Mutating a minibinder against a Paenibacillus alanine acetyltransferase

The target was alanine acetyltransferase from Paenibacillus.

Target sequence: MNDNNGRVYIRFLGVDDTDDMLDLMLRNRELFEGVCPKRNESFYTREVQAKSIENSIKQKEEDKRYAFGIFLRETDQLIGDISLFEVQRGPHQKCILGYSMDQTHNGKGYMTEAIQLIMKFAFEEAGLLRVEAGVMPRNLGSMRVLEKAGFKQEGLARKLLEINGVREDHVLFAMLAEDYLTGLK

Starting binder sequence: DKERRIARVLLRQFARAFFGPESKELDKAQAEYIFDLAIKFLKEEFAEDFRKLKAEYLKLSYEELKERYKEIARRMGFSDEEIEKFLQ

Every structure and binding outcome here was computed, and none was measured in an experiment.

The first design carried L37D, in the binder's second helix, where leucine rested against target E178. Computed against the starting binder, the mutation was strongly negative for binding. No reliable bound structure emerged. A likely cause was repulsion between aspartate and the target's glutamate, compounded by the loss of a hydrophobic side chain.

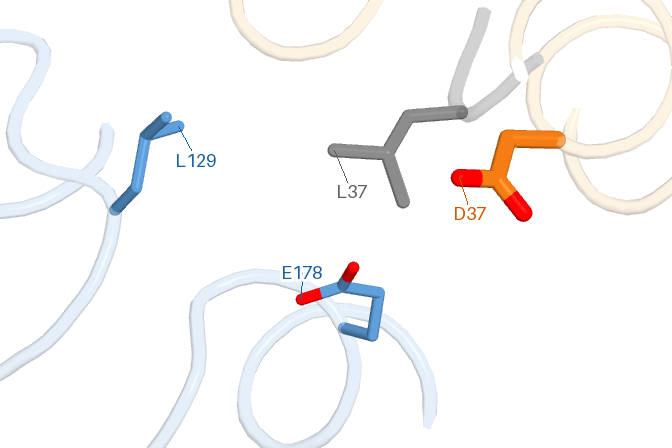
Binder mutation L37D near target L129 and E178, with the old side chain in gray, the new one in orange and target residues in blue. Throughout, dashed lines are the polar contacts of just the one model drawn; the text follows the consensus of the predictions, so the two can differ.

Q13I, in the first helix, replaced a glutamine that touched target G127 and L129 and hydrogen bonded to the backbone of L128. When this mutation was made, predicted binding went up sharply, and the design became the incumbent, the best so far and the base for further mutations. Isoleucine lost the hydrogen bond but kept both other contacts, while binder K2 and L37 picked up target K185 and L181, respectively. This patch probably valued nonpolar packing above the polar bond.

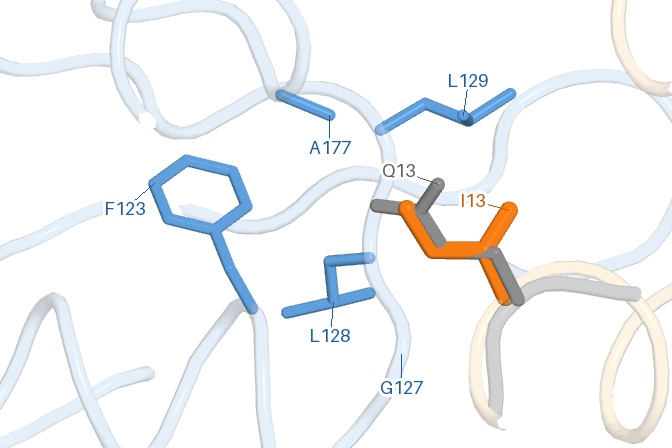
Q13I beside target F123, G127, L128, L129 and A177.

K2R changed a lysine early in the first helix that lay against target K185. With K2R, the modelled binder gripped the target about the same, so lysine stayed. Arginine added packing and a backbone hydrogen bond at target L184, but binder I6 and F41 lost contacts nearby, perhaps cancelling the gain.

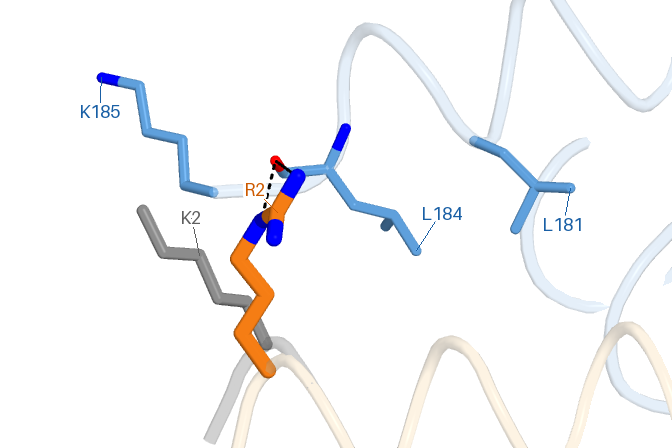
K2R beside target L181, L184 and K185.

E22W replaced a loop glutamate that hydrogen bonded to the backbone of target G90. By the model's reckoning, this variant was a weaker binder than the incumbent. Tryptophan leaned on target R89 instead. A bulky neutral ring may have suited that positively charged neighbor less well than an acid did.

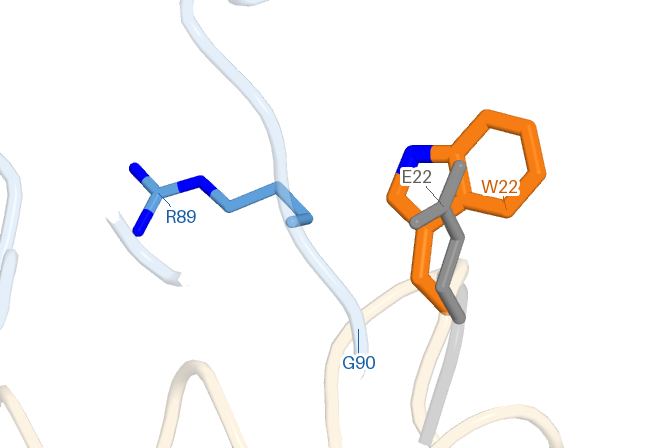
E22W with target R89 and G90.

K2E reversed the charge of the lysine touching target K185. The model suggested that this left affinity where it was, and the incumbent stood. Glutamate still touched K185 but formed no salt bridge, so charge seemed to matter little at this end of the helix.

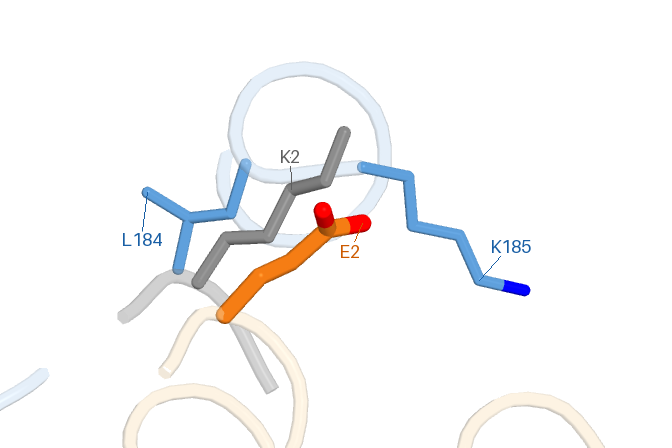
K2E with target L184 and K185.

E25K reversed the charge of a loop residue that only grazed target P91. Computed against the incumbent, it was positive for binding, and it was carried forward. Lysine's contact with P91 was just as faint, though binder A17 now reached target Q93, and binder K2 and R12 lost some packing. The contacts at position 25 did not explain the gain.

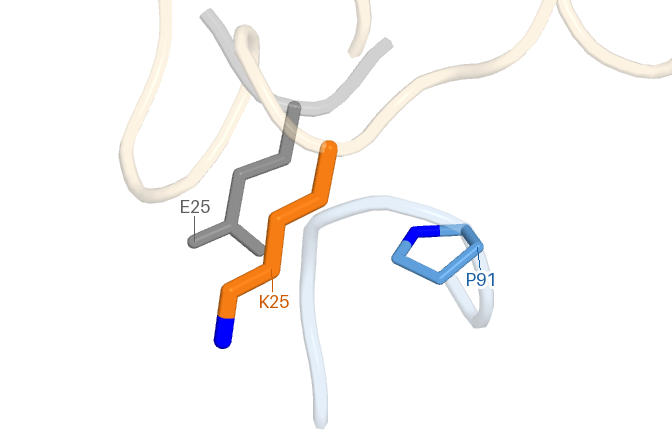
E25K near target P91.

V9F enlarged a first-helix valine nestled against target F123, E124 and L181. Once the mutation was made, predicted binding went down steeply. Phenylalanine kept those neighbors and also reached target A177, Y180 and L184, while binder R5 lost its contact with L184. The ring probably crowded a site sized for valine, a reminder that touching more residues need not mean fitting better.

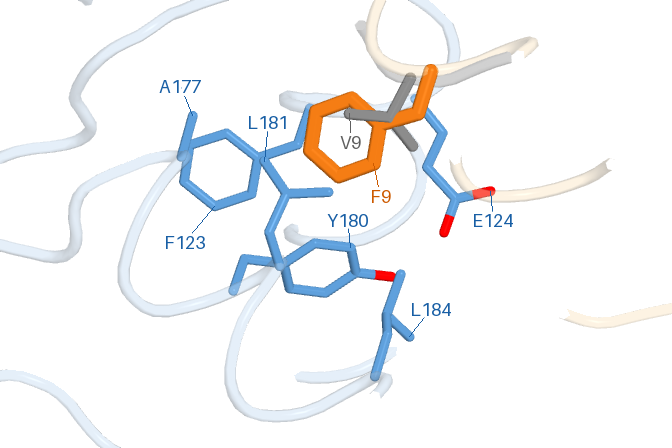
V9F among target F123, E124, A177, Y180, L181 and L184.

L26T altered a loop leucine that brushed target G90 and P91. With L26T, the binder was predicted to grip the target worse. Threonine made no lasting contact, and the interface shifted: some packing appeared elsewhere, but binder R5 and A17 stopped packing against target E124 and Q93. Leucine may have helped hold the binder's loop in shape.

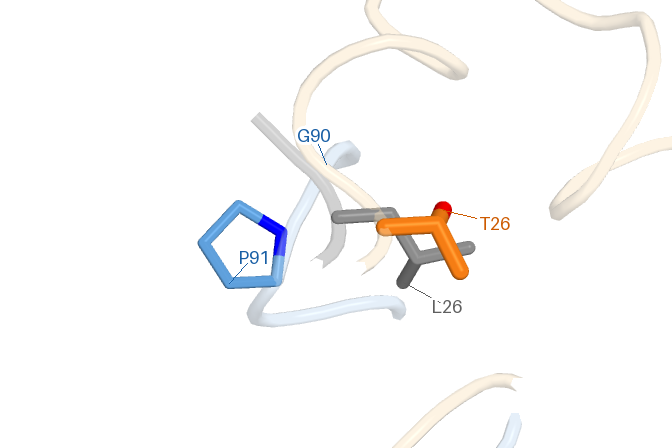
L26T near target G90 and P91.

Q30T shortened a second-helix glutamine that lay against target P91 and hydrogen bonded to its backbone. By the model's reckoning, the variant was a stronger binder than the incumbent, and it took over. Threonine only skimmed target G90, P91, Q93 and L129, and binder R16, Y33 and L37 also lost contacts. Those losses did not explain the improvement, though a shorter side chain might have let the surfaces settle together more easily.

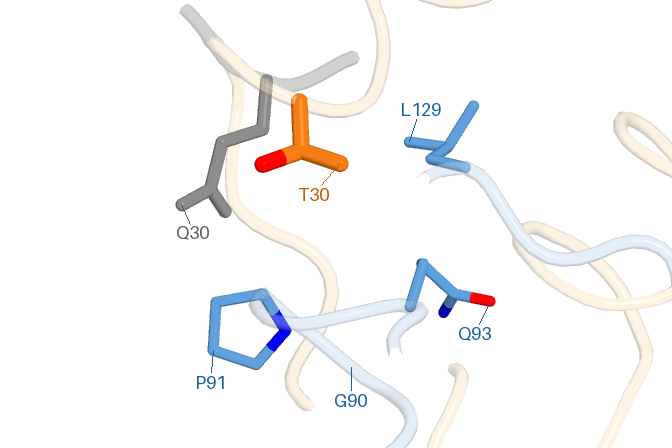
Q30T with target G90, P91, Q93 and L129.

A17L enlarged the first-helix alanine touching target Q93. The model suggested that this left affinity far lower than before. Leucine kept that contact and extended to target L129, which binder I13, Y33 and I34 already touched. There was probably too little room for another large side chain.

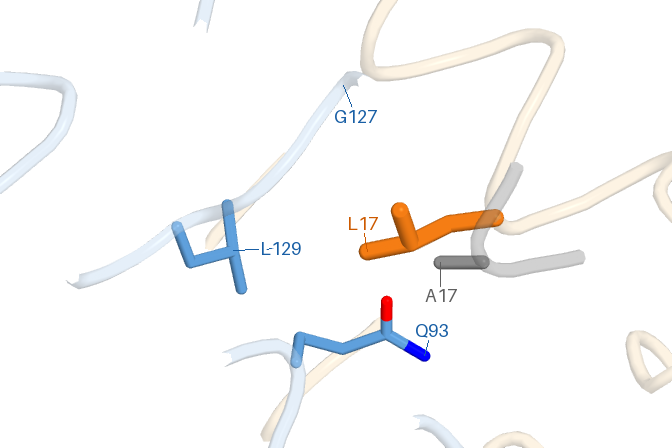
A17L beside target Q93, G127 and L129.

K43P changed a loop lysine that had no consistent contact with the target. The computed outcome against the incumbent was flat, and the mutation was dropped. Proline made no stable contact either, and the loop apparently tolerated its rigidity.

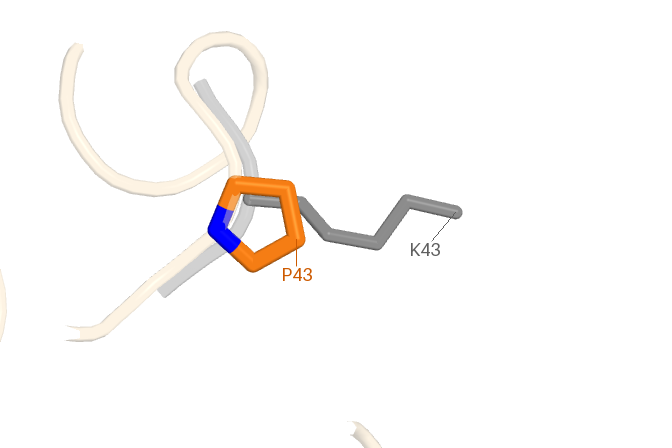
K43P, with no target residue close enough to be drawn.

L10K replaced a first-helix leucine that sat against target L181. When lysine went in, predicted binding fell a long way. It still reached L181, but the likely cost was partly burying a charge where two hydrophobic side chains had met.

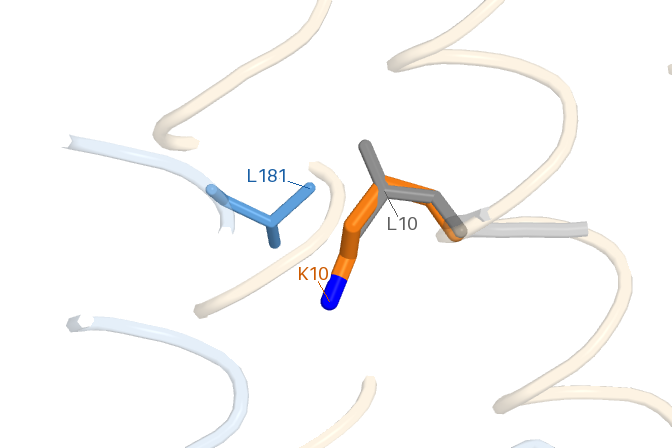
L10K beside target L181.

Y33D swapped out a second-helix tyrosine resting on target L129. With Y33D, the modelled grip was about the same, and tyrosine was retained. Aspartate had no persistent target contact, while binder L37 regained target L181 and binder A17 lost target Q93. The aromatic ring appeared dispensable.

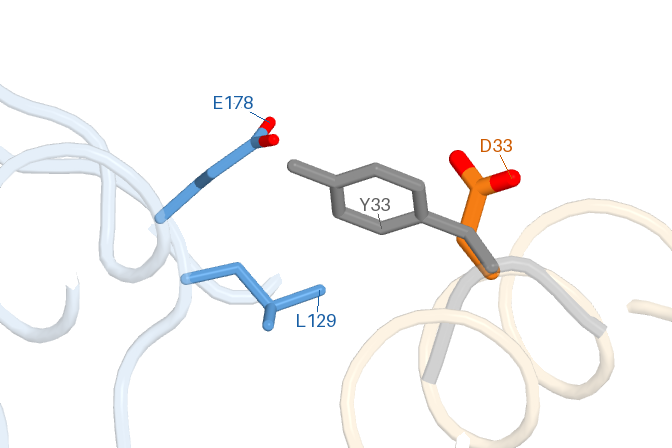
Y33D with target L129 and E178.

L26Y returned to the loop leucine, which now just grazed target G90. By the model's reckoning, this variant bound more weakly than the incumbent. Tyrosine found no stable partner on the target, and among other shifts, binder K40 lost its salt bridge to target E178. Since both a smaller and a larger replacement did worse, leucine's shape and nonpolar character may have supported the loop.

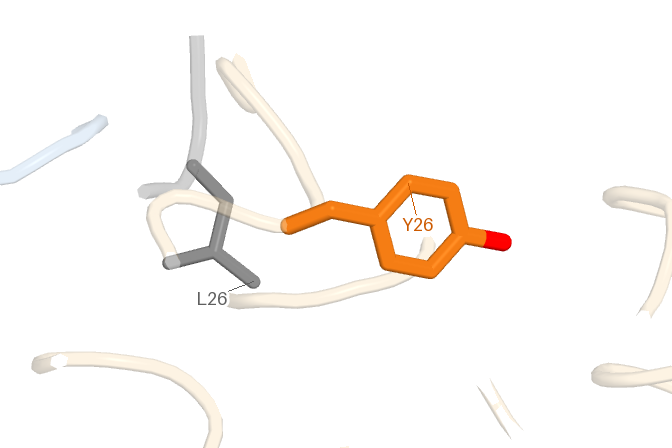
L26Y, with the old binder laid onto the new pose and no target residue close enough to be drawn.

K40R changed the second-helix lysine that formed that salt bridge with target E178. The model suggested that affinity stayed where it was, so the incumbent remained. Arginine only brushed target E178 and T182, but binder Y33 gained a hydrogen bond to E178, which may have compensated.

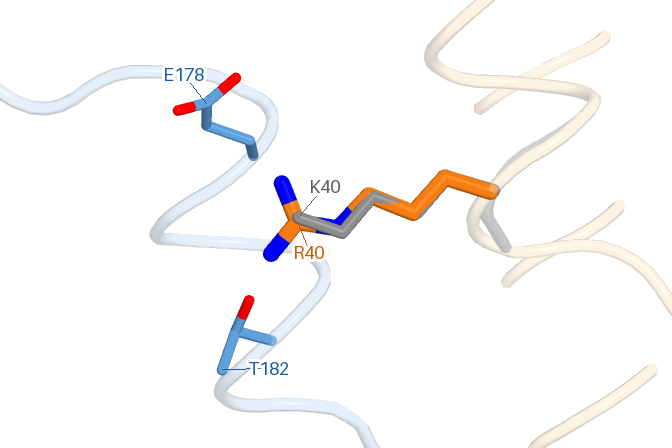
K40R near target E178 and T182.

E22Y revisited the loop glutamate, which now lay against target R89. Computed against the incumbent, it was strongly negative for binding. Tyrosine also touched R89, while binder A17 lost target Q93. As with tryptophan, trading an acid for an aromatic ring beside arginine was a plausible cause, though charge and bulk could not be separated.

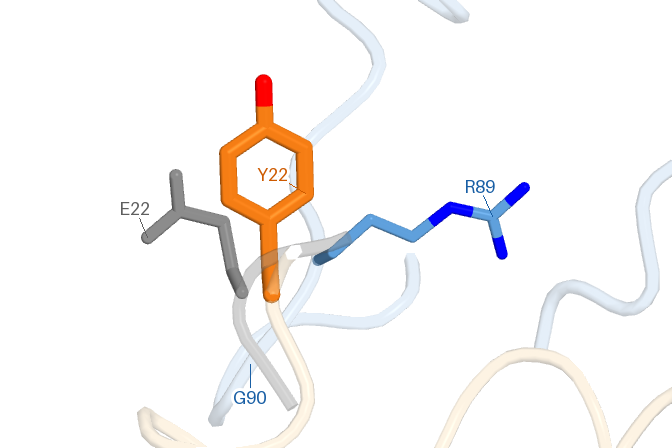
E22Y with target R89 and G90.

I34R replaced a second-helix isoleucine in contact with target L129. With that mutation made, predicted binding dropped sharply. Arginine made only glancing contact with target Q93 and L129, and new packing by binder R5, V9 and R16 did not rescue it. A long, charged side chain was probably a poor substitute on this hydrophobic patch.

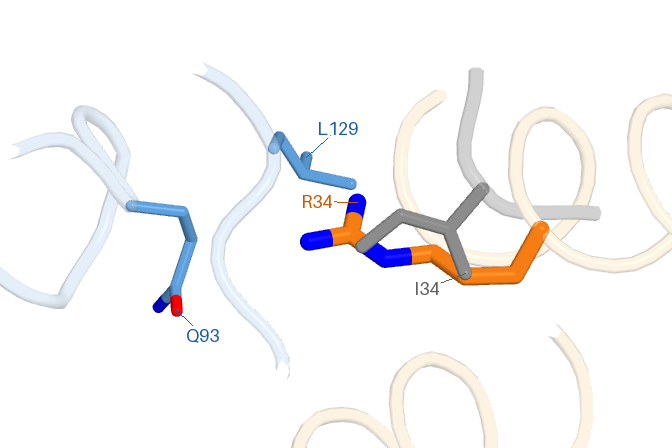
I34R beside target Q93 and L129.

K25N changed the loop lysine that lightly touched target G90 and P91. With K25N, the binder was expected to grip the target about the same, and lysine stayed. Asparagine made the same faint contacts. Because a neutral residue did as well, the earlier gain from E25K may have come from removing glutamate more than from adding a positive charge.

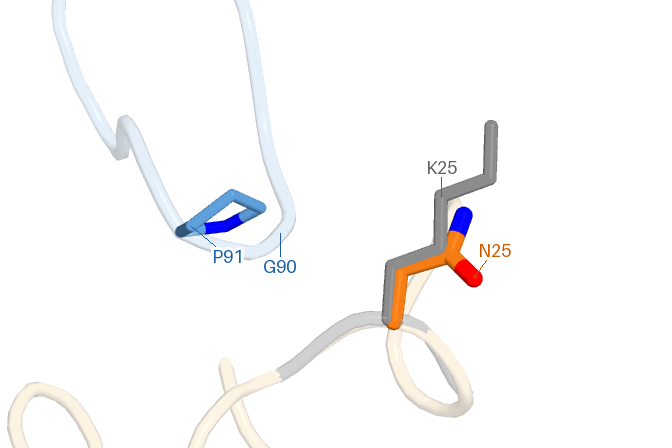
K25N near target G90 and P91.

The best design overall was Q13I+E25K+Q30T. Its predicted binding was far better than that of the starting binder, and its interface was modelled with confidence.

Final binder sequence: DKERRIARVLLRIFARAFFGPESKKLDKATAEYIFDLAIKFLKEEFAEDFRKLKAEYLKLSYEELKERYKEIARRMGFSDEEIEKFLQ

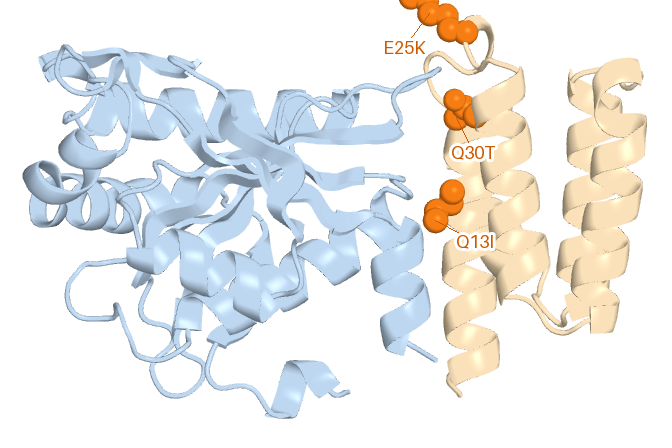
The whole final complex, with the target in pale blue, the binder in pale orange and the side chains that differ from the start as orange spheres.

What the predictions favored against this target was a closely fitted hydrophobic center. On the binder's first helix, that meant a compact V9 against target F123, E124 and L181, a nonpolar L10 against target L181, I13 against target G127 and L129, and a small A17 beside target Q93. On the second helix, they favored hydrophobic I34 against target L129 and L37 against target E178. Binder R5 and R16 formed salt bridges with target E124 and D63, and binder I6, R12 and F41 added packing, but none of these was mutated, so their importance went untested.

Facing the target's R89 to P91 loop, the predictions favored glutamate at binder position 22, lysine or asparagine over glutamate at 25, leucine at 26 and threonine over glutamine at 30. Positions 2, 33, 40 and 43 tolerated the substitutions tried. The changes to avoid, by the same predictions, were extra bulk at 9 or 17, aromatic rings at 22 or 26, and charged residues in place of the hydrophobic ones at 10, 34 and 37.